The target is the J domain of diphthamide biosynthesis protein 4 from Gibberella zeae.

Target sequence: THYQVLNITSALLDTQHDSTPLIKRAYHRALLRNHPDKVANSDPSSVFFTVDQITTALNVLSSPSARVAYDAAL

Starting antibody Fv, numbered sequentially along each chain (H: heavy, L: light, with target residues unprefixed): VH: QVQLVQSGAEVKKPGASVKVSCKAFGYTFTSSVIHWVRQAPGQGLEWVGWITPKNGKTNYAQKFQGRVTMTRDTSISTAYMELSRLRSDDTAVYYCARYAVEVESGTYSAYWGQGTMVTVSS VL: DIQMTQSPSSVSASVGDRVTIACRASQSISISLNWYQQRPGKAPQLLIYAAKFLVSGVPSRFSGSGSGTDFTLTINSLQPEDFATYYCQQSSRRSSTFGGGTKLEIK

Backbone model:
Amino acid sequence: THYQVLNITSALLDTQHDSTPLIKRAYHRALLRNHPDKVANSDPSSVFFTVDQITTALNVLSSPSARVAYDAAL
Amino acid sequence: QVQLVQSGAEVKKPGASVKVSCKAFGYTFTSSVIHWVRQAPGQGLEWVGWITPKNGKTNYAQKFQGRVTMTRDTSISTAYMELSRLRSDDTAVYYCARYAVEVESGTYSAYWGQGTMVTVSS
Amino acid sequence: DIQMTQSPSSVSASVGDRVTIACRASQSISISLNWYQQRPGKAPQLLIYAAKFLVSGVPSRFSGSGSGTDFTLTINSLQPEDFATYYCQQSSRRSSTFGGGTKLEIK
């Protein structure tokens, strides 16, 4: 899920009046967590996400209308 | 203090090999990938490849496949790049570089060696 | 391999100017682009990673933008120490490629 990609929960987002700062911080950390150098230096069993997946997660979860549609389809 | 110290300048003839060393200080050597980048005189930067000191895994630019070998010795925190069958157009400064990725603090930093001039002349 | 094209190859500017340098990738690289500064005789220094994030200690007059294939580095209020050559770099899990460089010269 987009929540797994950014390592955040829908419950956490729901505690925020404006969730944008929290989502942007999660986005930045996700880029670093999935950085090519981290991937190269990791165990083969580690799960990583692509930059496209991380960017999509940001765009969907930071748009209220896109997030509502996304959550409804879960 | 993070520092990468490279071996001294080399002069080689075409057809020979060169091995450049890069000794790491001030951090856990196995925690970061080491990249190698070269720069011919008056020219731009060219990526050669990387090595993971943790397990010795490598990834080379296609141009260098078959001619470059990257190794490391974790007991002395040193990475090596060996380039064989040297040609005059291999004349360049060769750099090693380490990138520090700090997820929780949200920081990313780069540390470069001082460079090693390799001159290939007949 | 992905080709990285920088423009212009050189630019003359005065202290205080705003300078913009462009970098184009031959195929989409999303935001996987770094910017470097290299002063003569020195190793390159990383300024920006992931298209827009400043490395710690880099002055805020530097900024990056773009995604996909078209990227820019902007220097607001150029300082004497900014006269250098600038390189973009695509960096992926599989490979890395540098642009040809842009030399920034004092007018």

Every structure here is computed, and the verdicts on binding come from those modelled interfaces rather than from measurement.

What happens when the first step pairs H:S31T in CDR-H1 with L:S92G in CDR-L3?

Prediction: Binding is about the same, and the starting design stays. H:Ser31 hydrogen-bonds to target Asn41 through its backbone, which threonine can also do. Position L:92 only grazes Pro36 either way, and a new contact between L:Ser30 and Val51 brings no evident benefit.

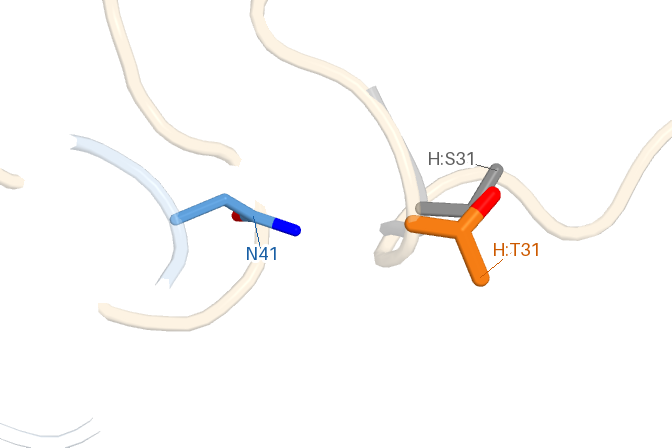
H:S31T beside target Asn41, with the old side chain gray, the new one orange and the target blue. In every panel, a dashed line is a polar contact in that particular model; only those that persist from model to model count as bonds in the text.

How does the design respond to H:T52V in CDR-H2 together with L:R93T in CDR-L3?

Prediction: Computed binding hardly moves, so neither replacement is kept. H:Val52 holds the contact with Ala40 and adds Asn41. The short L:Thr93 gives up arginine's packing against Pro36 and Val39 and its hydrogen bond to the Phe49 backbone, while H:Lys54 loses its salt bridge to Asp43. Gains and losses may cancel.

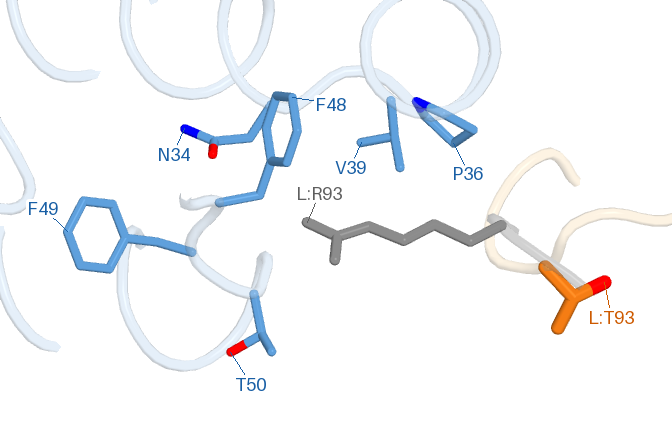
L:R93T with target Pro36, Val39, Phe49 and their neighbours.

Does a longer aliphatic side chain in CDR-H1, H:V33L, make a difference?

Prediction: Modelled binding stays level, and valine remains. Leucine reaches beyond Asp37 to Ala40 and Asn41, but H:His35 stops packing against Asp37. Touching more of the target need not be a net gain.

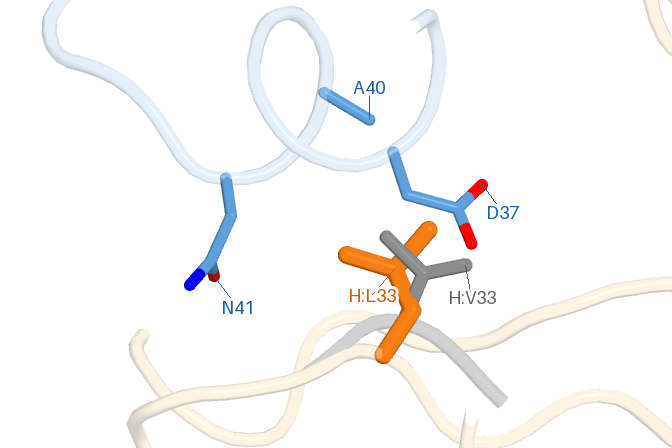
H:V33L with target Asp37, Ala40 and Asn41.

What about an aromatic ring in CDR-H2, through H:T52Y?

Prediction: Binding is expected to be far weaker, and the replacement is dropped. H:Thr52 rests against Ala40, whereas the tyrosine variant cannot be placed reliably. The ring may be too large for this spot, though there are no dependable contacts to show it.

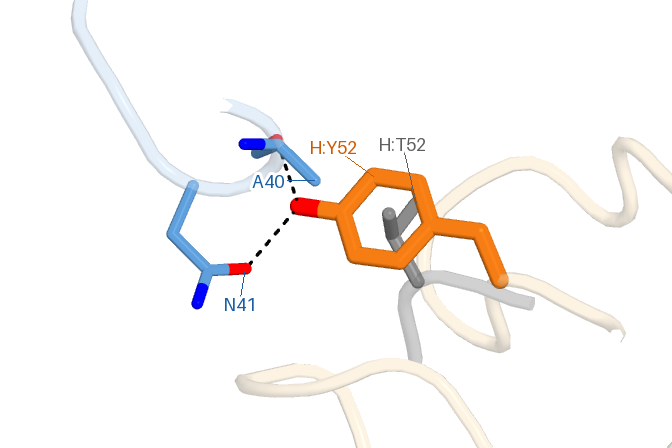
H:T52Y near target Ala40 and Asn41.

What does one extra carbon in CDR-H3, H:V101I, do?

Prediction: Modelled binding is stronger, making this the best design so far. Isoleucine keeps valine's contacts with Leu32, His35 and Lys38 on the target and adds a backbone hydrogen bond to Lys38. H:Tyr108 also comes to lie against Leu32, although L:Arg93 leaves Val39. The larger branched side chain probably fills this patch more snugly and settles the loop.

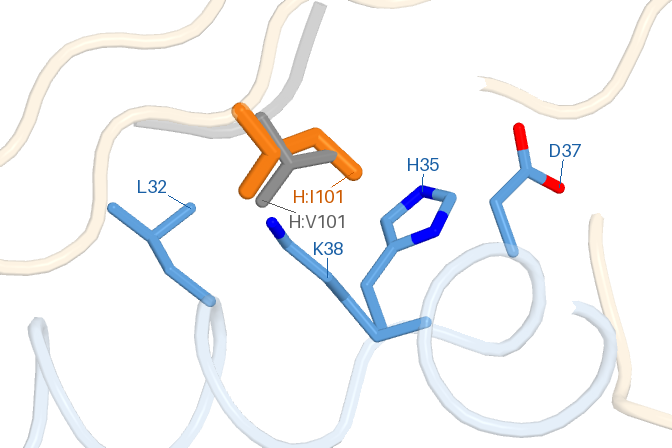
H:V101I among target Leu32, His35, Asp37 and Lys38.

With H:Ile101 in place, what follows from H:V33Y in CDR-H1 and H:P53N in CDR-H2?

Prediction: The pair gives much weaker computed binding and is set aside. H:Tyr33 hydrogen-bonds to Asp37 and reaches Ala40, but the binder shifts, separating H:His35 from Asp37 and H:Trp50 from Ala40. Position H:53 only brushes Asn41 before and after. Tyrosine's bulk or the loss of proline's rigidity could be responsible.

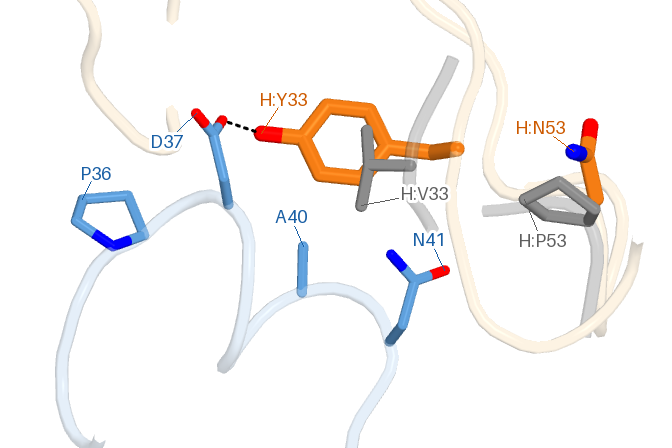
H:V33Y and H:P53N with target Pro36, Asp37, Ala40 and Asn41.

Suppose two isoleucines change at once, H:I101L in CDR-H3 and L:I31M in CDR-L1?

Prediction: Far weaker binding is expected, so both isoleucines stay. H:Leu101 retains only target His35, losing Leu32 and Lys38, and the backbone hydrogen bond between H:Glu104 and Arg29 disappears. L:Met31 keeps Val51 but loses target Leu31. Both replacements are hydrophobic, which suggests that shape matters, although their effects cannot be separated.

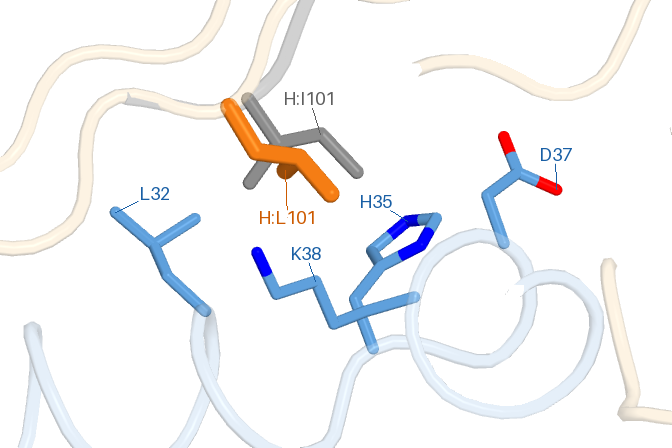
H:I101L with target Leu32, His35, Asp37 and Lys38.

How do two new rings in CDR-H3, H:V103H and H:T107W, fare?

Prediction: Binding comes out weaker in the model, and the pair is not carried forward. H:His103 keeps valine's contacts with Leu32 and Arg33 and hydrogen-bonds to Lys38, but leaves Arg29. H:Glu104 trades its backbone bond to Arg29 for a salt bridge with Arg33, while position H:107 still only skims Leu32. The new polar contacts may not repay the lost hold on Arg29.

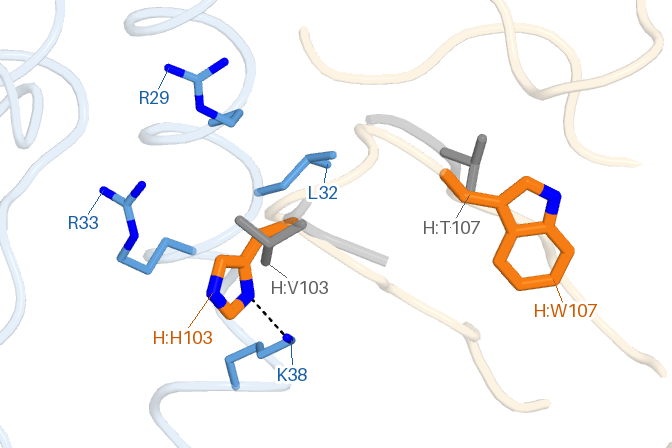
H:V103H and H:T107W with target Arg29, Leu32, Arg33 and Lys38.

What if H:T52I in CDR-H2 accompanies H:I101V, a return to the original CDR-H3 residue?

Prediction: Computed binding is far weaker, leaving the best design so far unchanged. H:Val101 lacks the backbone bond to Lys38. H:Ile52 touches Ala40 but not Asn41, which threonine reaches by this stage, and the packing of H:His35 on Asp37 and H:Trp50 on Ala40 is lost. Undoing the earlier gain probably explains part of the drop, and crowding by H:Ile52 may add to it.

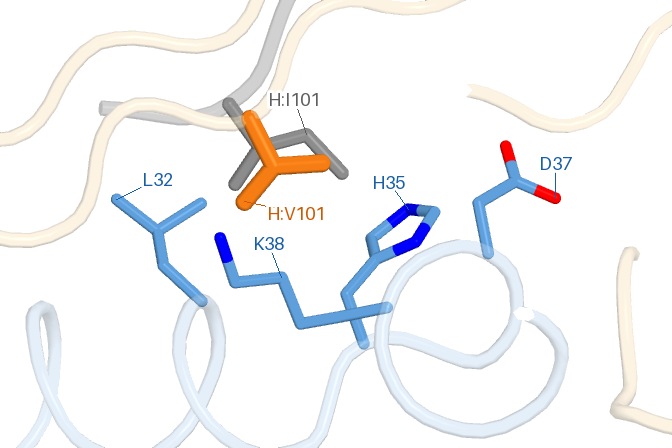
H:I101V with target Leu32, His35, Asp37 and Lys38.

What is the effect of a polar ring at that CDR-H3 position, H:I101H?

Prediction: Modelled binding becomes much weaker, and isoleucine is retained. Histidine hydrogen-bonds to target His35 and still lies against it and Lys38. However, it loses Leu32 and the backbone bond to Lys38, and H:Glu104 lets go of Arg29. As with leucine here, losing Leu32 accompanies a poor result, pointing to a need for well-fitted nonpolar packing.

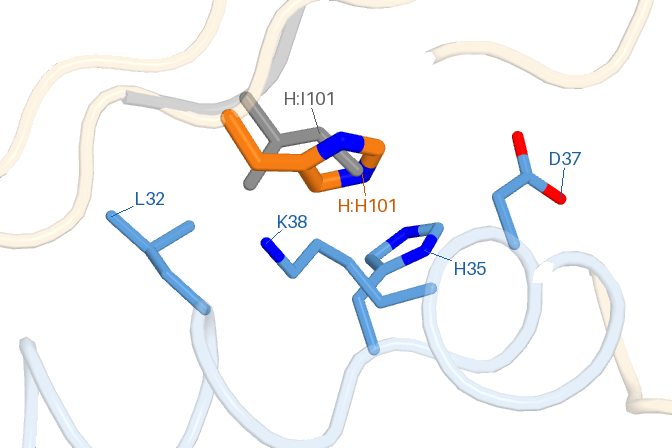
H:I101H with target Leu32, His35, Asp37 and Lys38.

Where does H:T52V in CDR-H2 lead when its partner is H:Y108L in CDR-H3?

Prediction: Stronger binding is expected, and both replacements join the best design so far. H:Val52 covers Ala40 and Asn41 much as the similarly sized threonine does. H:Leu108 keeps Leu32 but gives up tyrosine's packing and hydrogen bond with target His35. Meanwhile H:Tyr99 settles against that histidine and Asp37, and H:Lys54 bonds to the Asn41 backbone. The smaller leucine may make room for H:Tyr99, but neither replacement is tested alone.

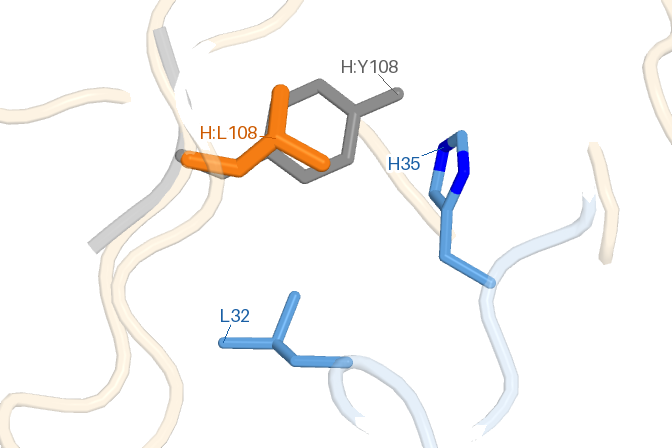
H:Y108L with target Leu32 and His35.

Does adding a hydroxyl in CDR-L2, L:F53Y, matter?

Prediction: There is little change in computed binding, and phenylalanine stays. Its ring lies across Tyr27, His28 and Leu31, whereas tyrosine keeps only His28. The contacts do not explain why that loss costs so little.

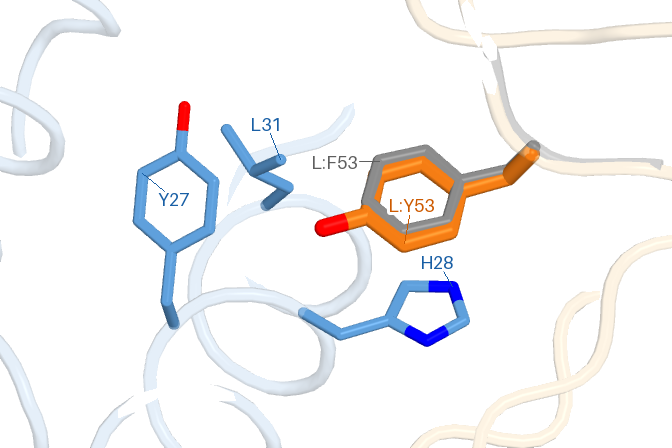
L:F53Y with target Tyr27, His28 and Leu31.

What comes of a long, positively charged side chain in CDR-H1, H:S31R?

Prediction: This step makes modelled binding far weaker and is discarded. Serine sits close enough to Asn41 for a backbone hydrogen bond, while the arginine variant has no trustworthy docking arrangement. Since threonine is tolerated in the first step, arginine's length or charge is the likely difficulty.

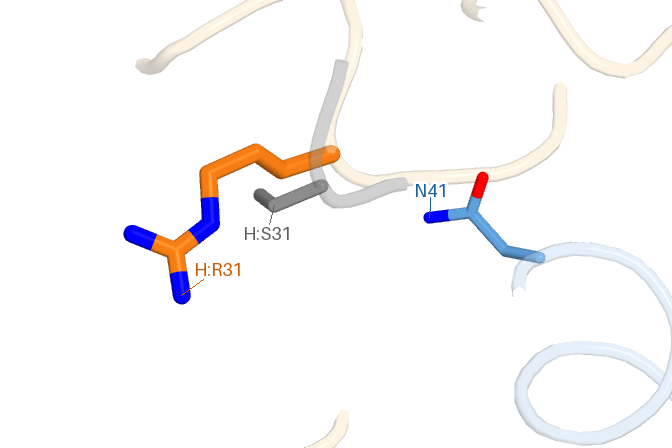
H:S31R near target Asn41.

How do two conservative replacements, H:K54R in CDR-H2 and L:I31V in CDR-L1, play out?

Prediction: Together they give stronger computed binding and are carried forward. H:Arg54 hydrogen-bonds to the Asn41 backbone just as lysine does. L:Ile31 packs against target Leu31 and Val51, whereas the shorter valine only grazes them and Tyr27. These contacts offer no clear reason for the gain, and neither replacement can take sole credit.

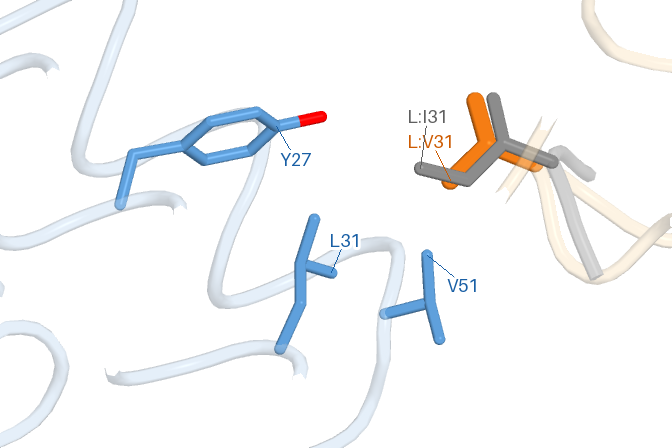
L:I31V with target Tyr27, Leu31 and Val51.

What results from H:V33K in CDR-H1 combined with L:Y49T in the light-chain framework?

Prediction: Expected binding is much weaker, so neither is adopted. H:Lys33 forms a salt bridge with Asp37 and reaches Ala40, but H:Ser31 loses its bond to Asn41, and H:His35 and H:Trp50 lose their packing. L:Thr49 has none of tyrosine's hold on His28 and Leu32, including the hydrogen bond to His28. A charge pair apparently cannot offset losses on both chains.

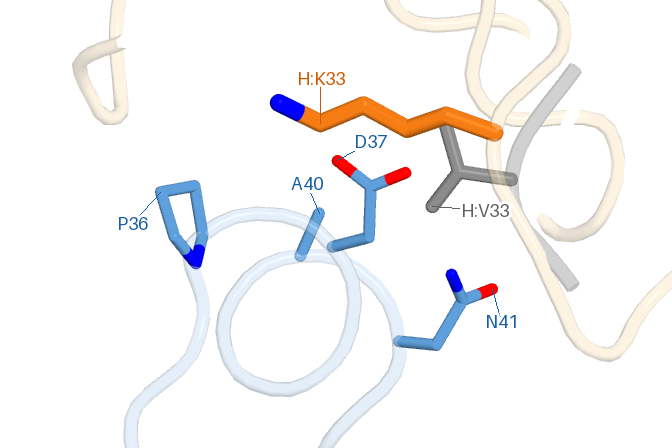
H:V33K with target Pro36, Asp37, Ala40 and Asn41.

What happens when H:S31R in CDR-H1 comes with H:T107E in CDR-H3?

Prediction: Binding is far weaker in the model, and the pair is dropped. Beforehand, H:Ser31 bonds to Asn41 and H:Thr107 lightly brushes Leu32. Afterwards, the complex is too uncertain to read. Arginine alone produces a similar drop earlier, so it probably suffices here, and the glutamate's effect is unknown.

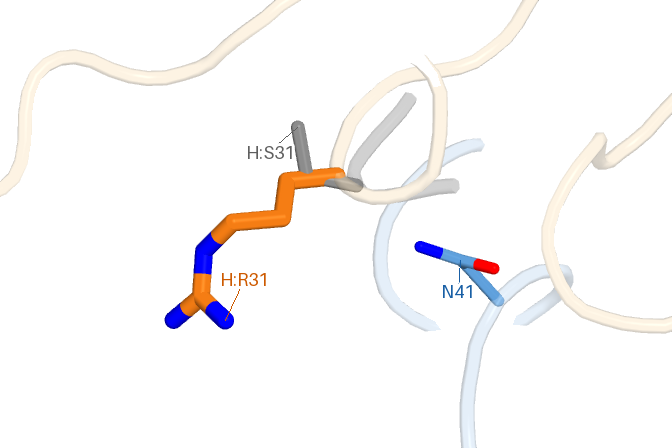
H:S31R near target Asn41, with the variant laid onto the earlier design's pose.

The best design overall carries H:T52V, H:K54R, H:V101I, H:Y108L and L:I31V. Its predicted binding is far stronger than that of the starting design, and its interface is modelled with confidence.

Final sequence: VH: QVQLVQSGAEVKKPGASVKVSCKAFGYTFTSSVIHWVRQAPGQGLEWVGWIVPRNGKTNYAQKFQGRVTMTRDTSISTAYMELSRLRSDDTAVYYCARYAIEVESGTLSAYWGQGTMVTVSS VL: DIQMTQSPSSVSASVGDRVTIACRASQSISVSLNWYQQRPGKAPQLLIYAAKFLVSGVPSRFSGSGSGTDFTLTINSLQPEDFATYYCQQSSRRSSTFGGGTKLEIK

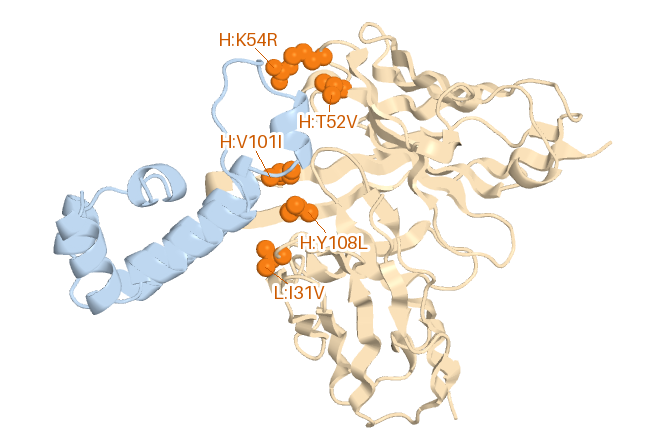
The whole final complex, with the target pale blue, the binder pale orange and side chains that differ from the start as orange spheres.

The predictions favor a binder that lays branched, nonpolar CDR-H3 side chains around target Leu32: H:Ile101, which also meets His35 and Lys38, along with H:Val103 and H:Leu108. The ring of H:Tyr99 adds packing on target His35. Of the retained replacements, only isoleucine at H:101 shows its benefit in isolation.

Around Asp37, Ala40 and Asn41, they favor compact residues: serine or threonine at H:31, valine or leucine at H:33, and valine or threonine at H:52. These appear to leave room for H:His35 to hydrogen-bond to Asp37, for H:Trp50 to cover Ala40, and for H:Thr30, H:Ser31 and H:Arg54 to hydrogen-bond to Asn41. On the light chain, the favored design keeps aromatic L:Tyr49 and L:Phe53 against His28, polar L:Ser30 bonded to Asp52, and the long L:Arg93 reaching Pro36, Val39 and Phe49, though a variant without that arginine holds level.

The predictions argue against arginine at H:31, tyrosine at H:52 and histidine at H:101. Paired steps also cast doubt on tyrosine or lysine at H:33, isoleucine at H:52, leucine at H:101, rings at H:103 and H:107, and threonine at L:49. Across these steps, a new hydrogen bond or salt bridge tends not to improve predicted binding when it costs the close packing around it.